# Redesigning a nanobody against a Fibrobacter GIY-YIG protein

The target is a GIY-YIG domain-containing protein from Fibrobacter.

Target sequence: MNNNYYVYILTNKYKTVFYTGVTNDLYRRTLEHKMKVNDGFSEKYNADCLVYYELFFNITDAIKREERLKRWKRKWKMELIEKFNPQWKDLFEEIGDACSVAGMTV

Starting nanobody: QVQLQESGGGLVQPGGSLRLSCAASGTFRLKGLLGWYRQAPGKERELVASINRVDDPKYAESVEGRFTISRDNVKNTLYLQMNSLKPEDTAMYYCRDLIRNSWGQGTQVTVSS

Numbering runs sequentially along each chain, rather than by an antibody scheme. The target's site spans strands bearing Tyr6, Tyr53, Glu54 and Leu55, helices bearing Phe84, Leu91 and Glu94, and nearby loops. It mixes hydrophobic side chains with acidic ones.

All structures and changes in binding here are computed, not measured. Each round mutates the binder, starting from the best design so far.

## Round 1: N52D and L98I

The prediction for N52D with L98I is enhanced binding. In the binder's CDR2, Asp52 rests against target Phe84 as Asn52 did. In CDR3, Leu98 lay against target Leu55, whereas Ile98 only grazes target Tyr6. These contacts do not explain the gain, and neither mutation can be credited alone. Both carry forward.

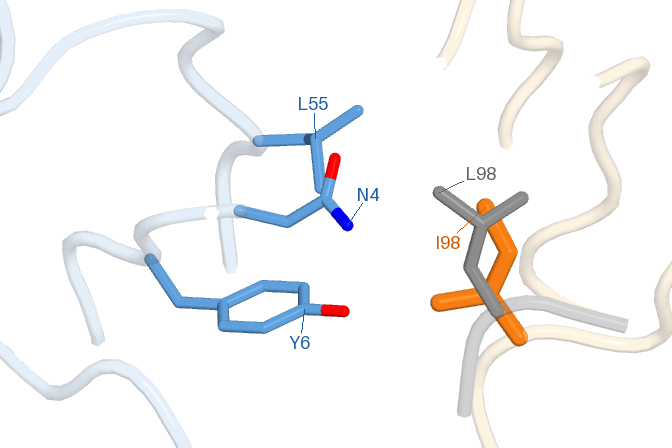
L98I near target Asn4, Tyr6 and Leu55, with the old side chain gray, the new one orange and target residues blue. Only one of the repeated predictions is pictured each time, with dashes for its possible hydrogen bonds; the discussion ignores those that don't recur across predictions.

## Round 2: K58W

With K58W, the binder is predicted to bind far more loosely. Lys58 in CDR2 forms a salt bridge with target Glu54 and a hydrogen bond to the backbone of target Leu55. The tryptophan variant has no reliable placement, plausibly because a bulky, neutral ring cannot replace a flexible, charged amine.

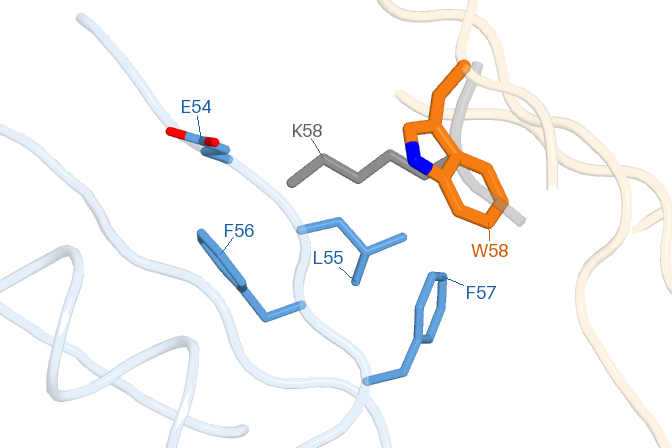
K58W beside target Glu54, Leu55, Phe56 and Phe57.

## Round 3: R53G

R53G makes a much poorer predicted binder. Arg53 in CDR2 lies against target Phe84 and Leu91, hydrogen-bonds to the Phe84 backbone and forms a salt bridge with target Glu94. Glycine has no side chain for any of this, which probably explains why no dependable complex emerges.

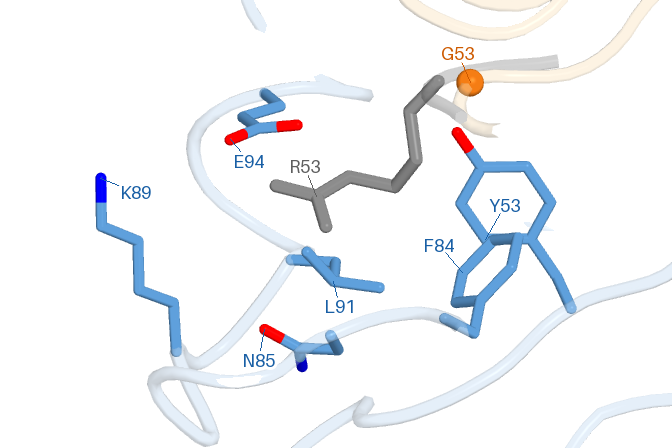
R53G near target Phe84, Leu91 and Glu94.

## Round 4: Y59D

With Y59D, the modelled hold on the target is about unchanged. Old and new residues at this CDR2 position merely brush target Phe57, suggesting a peripheral role. A salt bridge between binder Lys31 and target Asp97 disappears without evident cost. The binder keeps Tyr59.

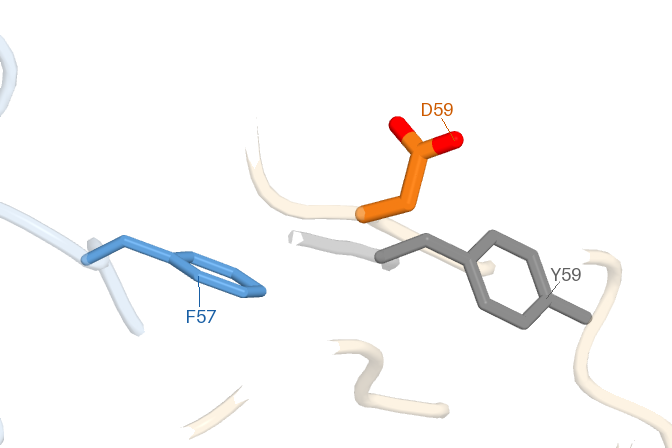
Y59D beside target Phe57.

## Round 5: D56I, R100K and N101S

D56I, R100K and N101S together are expected to come out ahead of the best design so far. In CDR3, Arg100 had a hydrogen bond to the target's Glu94 backbone and a salt bridge with its Asp97; Lys100 simply rests against target Gly96 and Asp97. Binder positions 56 (CDR2) and 101 (CDR3) make no lasting contact before or after, and binder Lys31 loses its salt bridge. The contacts leave the gain unexplained, but all three mutations carry forward.

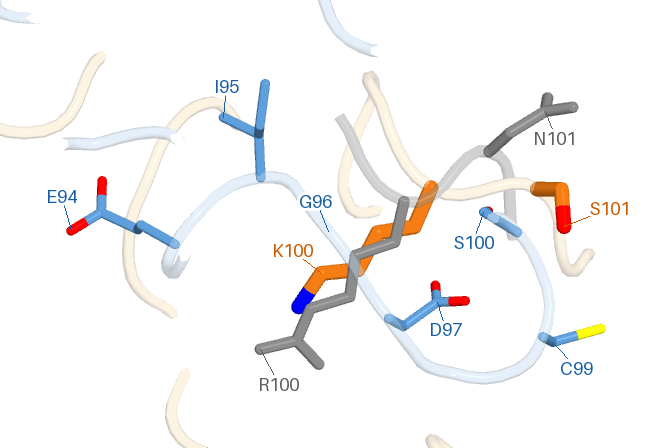
R100K and N101S near target Glu94, Ile95, Gly96 and Asp97.

## Round 6: G32L, V54Y and I99M

The prediction for G32L, V54Y and I99M is greatly reduced binding. Beforehand, Gly32 in CDR1 skims target Tyr53 and Glu94, Val54 in CDR2 meets target Phe84, and Ile99 in CDR3 meets target Tyr6 and Ile95. The variant cannot be placed with confidence. Crowding is possible, but the mutations' effects cannot be separated.

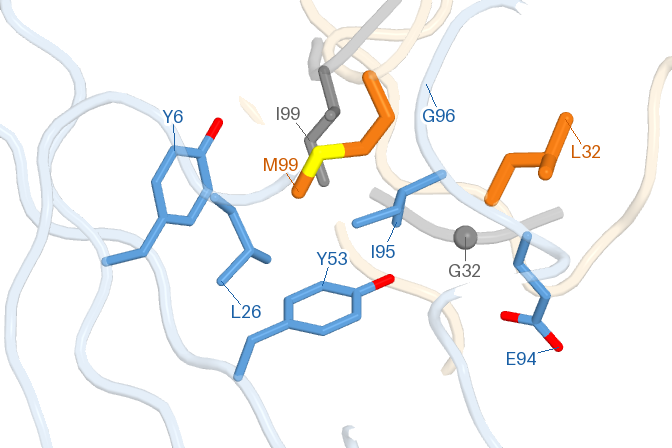
I99M and G32L near target Tyr6, Tyr53, Glu94 and Ile95.

## Round 7: S50K, D52V and R53S

With S50K, D52V and R53S, the nanobody is predicted to bind much more weakly. In CDR2, Ser50 lightly touched target Leu55 and Phe57, while Asp52 and Arg53 met target Phe84. No trustworthy arrangement remains. Given round 3, losing the arginine may suffice to explain this.

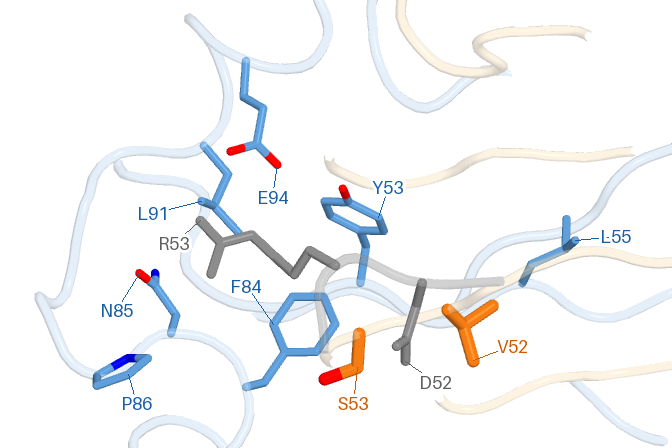
R53S and D52V, laid onto the earlier design's pose, near target Phe84, Leu91 and Glu94.

## Round 8: R53F

R53F makes a far poorer predicted binder, and its position on the target is uncertain. Phenylalanine could in principle pack against target Phe84 and Leu91, but it cannot reproduce arginine's backbone hydrogen bond or its salt bridge with target Glu94. Hydrophobic bulk alone appears insufficient.

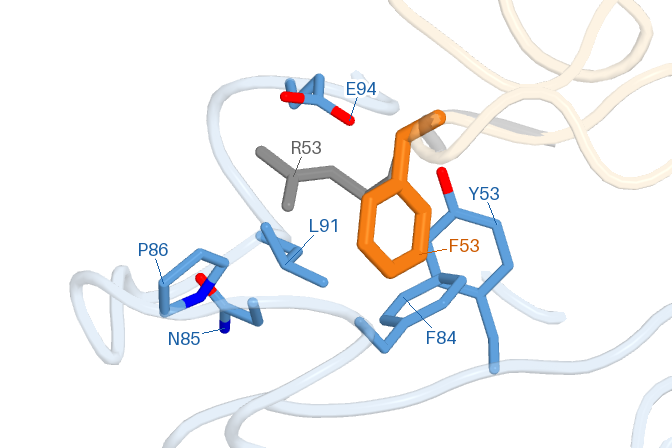
R53F, laid onto the earlier design's pose, near target Phe84, Leu91 and Glu94.

## Round 9: I99L

With I99L, the modelled hold tightens. Binder Ile99 touched target Tyr6 and Ile95; Leu99 also reaches target Leu26 and Tyr53, and its backbone hydrogen-bonds to that of target Gly96. Nearby, binder Ile98 settles against target Leu55, and binder Ser101 gains hydrogen bonds to target Asp97. Leucine branches one carbon farther from the backbone than isoleucine, a shape that seems to fit this hydrophobic pocket and seat the whole loop better. I99L carries forward.

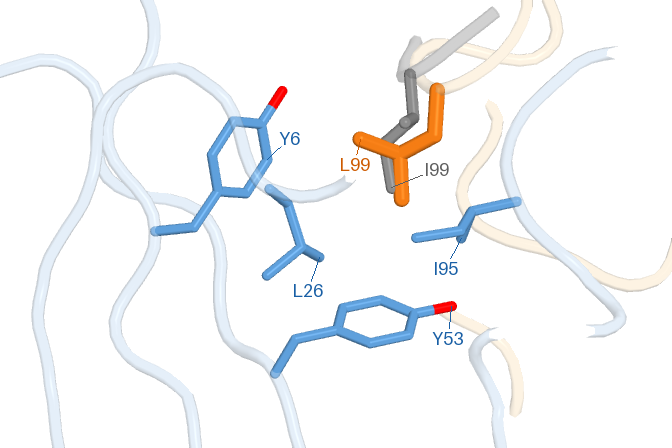
I99L among target Tyr6, Leu26, Tyr53 and Ile95.

## Round 10: D52N, V54Y and S101N

D52N, V54Y and S101N are expected to fall far behind the best design so far. They alter binder residues that meet target Phe84 (Asp52 and Val54) and Asp97 (Ser101), and no convincing complex results. Since the starting binder accommodates both asparagines, the large tyrosine is the likeliest cause, though it is not tested alone.

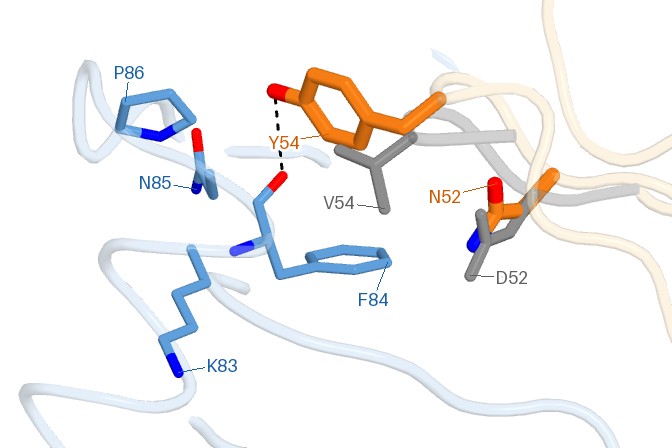
V54Y and D52N near target Lys83, Phe84, Asn85 and Pro86.

## Round 11: V54Q, L99I and S101N

The prediction for V54Q, L99I and S101N is sharply reduced binding. Binder Gln54 keeps valine's contact with target Phe84 and adds a hydrogen bond to the backbone of target Lys83. However, binder Ile99 trades target Tyr6, Ile95 and Gly96 for Phe92, and binder Asn101 leaves target Asp97 for Tyr27. CDR3 appears displaced, and the new hydrogen bond evidently does not compensate.

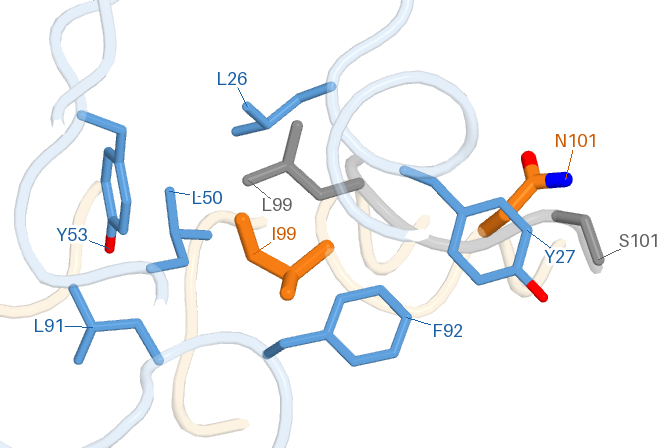
L99I and S101N, with the old binder laid onto the new pose, near target Leu26, Tyr27, Tyr53 and Phe92.

## Round 12: G32V, V54I and I98F

With G32V, V54I and I98F, predicted binding is far looser. Each enlarged residue gains contact: Val32 presses on target Glu94, Ile54 adds target Lys83, and Phe98 adds target Asn4. Meanwhile, binder Leu99 loses target Tyr6, Leu26 and Tyr53. The extra bulk may be prying it from its pocket.

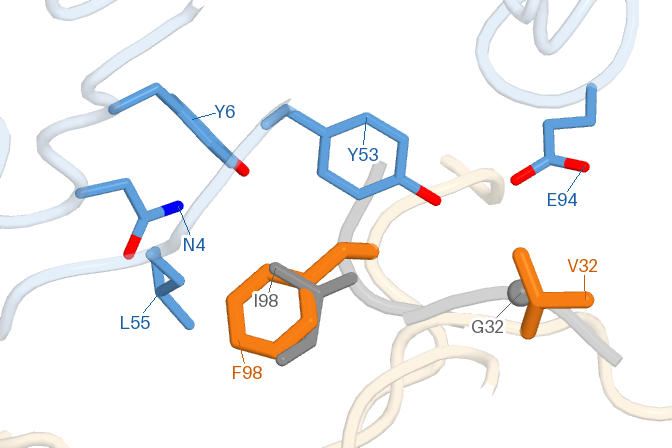
I98F and G32V near target Asn4, Tyr6, Leu55 and Glu94.

## Round 13: D52P

D52P makes a much worse predicted binder. Binder Asp52 rested on target Phe84, while Pro52 has no steady contact. Proline restricts the backbone and lacks an amide hydrogen, so it may also distort the loop that presents Arg53.

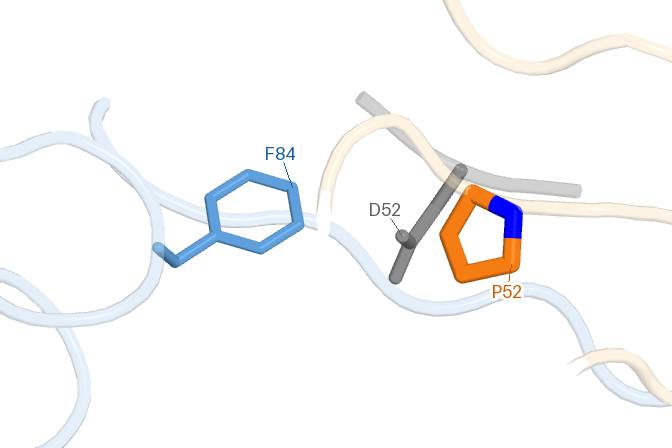
D52P beside target Phe84.

## Round 14: D52V and V54F

With D52V and V54F, the modelled hold loosens greatly. Both original binder residues lie against target Phe84, and the variant finds no reliable fit. Making these positions more hydrophobic does not help, perhaps because the loop's shape matters more.

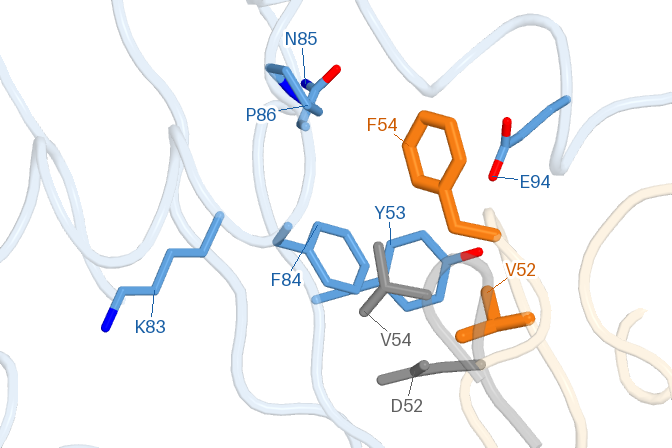
V54F and D52V near target Lys83, Phe84, Asn85 and Pro86.

## Round 15: L99I and K100R

L99I with K100R is expected to come out behind the best design so far. Binder Ile99 retains target Tyr6 and Ile95 but loses Leu26, Tyr53 and the Gly96 hydrogen bond. Binder Arg100 rests on target Ile95, where Lys100 only skimmed nearby residues. Binder Ile98 and Ser101 lose their partners too. This largely reverses round 9, pointing to L99I as a contributor.

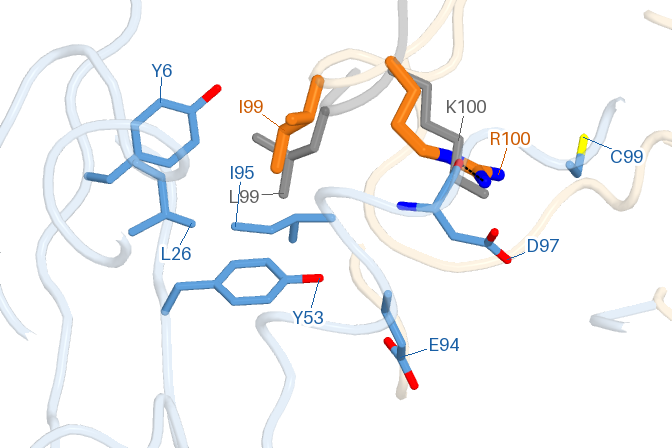
L99I and K100R near target Tyr6, Leu26, Tyr53, Ile95 and Asp97.

## Round 16: R53S, K100S and S101N

The prediction for R53S, K100S and S101N is heavily reduced binding. Binder Ser53 only grazes target Phe84, giving up arginine's hydrogen bond and salt bridge. Binder Ser100 is as marginal as the lysine, and Asn101 loses the hydrogen bonds to target Asp97. Binder Ile98 and Leu99 also shed packing, so both CDR2 and CDR3 appear weakened.

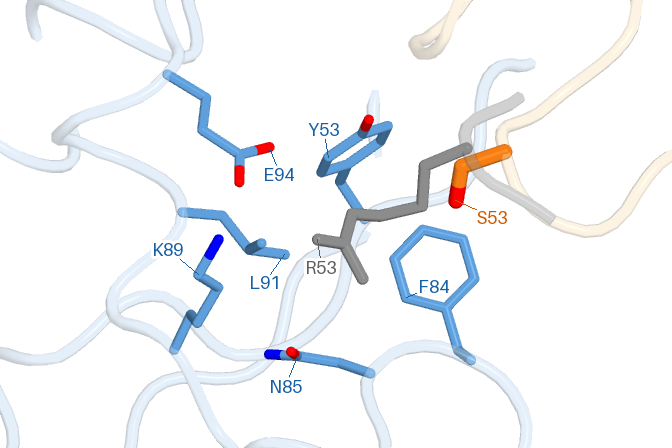
R53S near target Phe84, Leu91 and Glu94.

## Round 17: K31H, R53L and L99N

With K31H, R53L and L99N, the nanobody is predicted to bind more loosely. In CDR1, His31 brushes target Glu94, where Lys31 had no steady partner. Binder Leu53 packs against target Tyr53 and Phe84 but lacks arginine's polar bonds. Binder Asn99 keeps target Ile95 and Gly96 and hydrogen-bonds to target Tyr6, yet loses target Leu26 and Tyr53. The decline is milder than with other Arg53 replacements, possibly because leucine preserves some packing, though the accompanying mutations cloud the comparison.

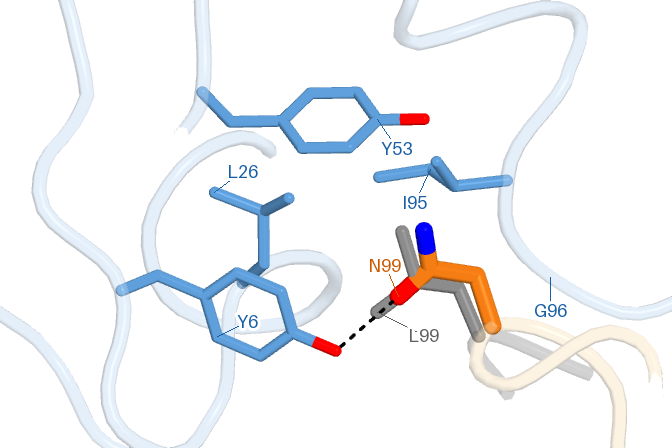
L99N among target Tyr6, Leu26, Tyr53, Ile95 and Gly96.

## The final design

The overall best is the round 9 design, carrying N52D, D56I, L98I, I99L, R100K and N101S. It is predicted to bind far better than the starting nanobody, with a confidently modelled interface.

Final sequence: QVQLQESGGGLVQPGGSLRLSCAASGTFRLKGLLGWYRQAPGKERELVASIDRVDIPKYAESVEGRFTISRDNVKNTLYLQMNSLKPEDTAMYYCRDILKSSWGQGTQVTVSS

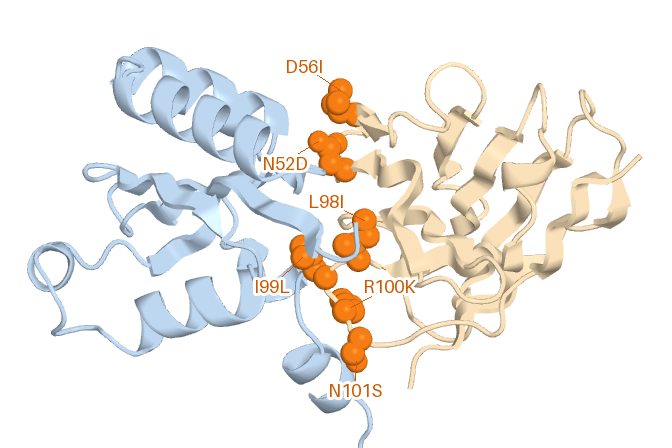
The final complex, with the target pale blue, the binder pale orange and side chains that differ from the start as orange spheres.

## What this target wants from a binder

The predictions favor long, positively charged side chains that pair with a target acid and also hydrogen-bond to its backbone: binder Arg53 at target Glu94 and Phe84, and binder Lys58 at target Glu54 and Leu55. In CDR3 they favor Leu99, filling the pocket of target Tyr6, Leu26, Tyr53 and Ile95, with Ile98 against target Leu55 and a small, polar Ser101 beside target Asp97.

Around target Phe84, they favor the binder's compact Asp52 and Val54. Binder Leu33, Leu47 and Ala60 cover the target's hydrophobic surface from Tyr6 to Phe57, and binder Tyr37 hydrogen-bonds to target Asn4, though none of these is varied.

The predictions argue against replacing binder Arg53 or putting tryptophan at 58, proline at 52 or isoleucine at 99. They also disfavor larger residues at binder positions 32, 54 and 98, although that evidence comes only from combined mutations.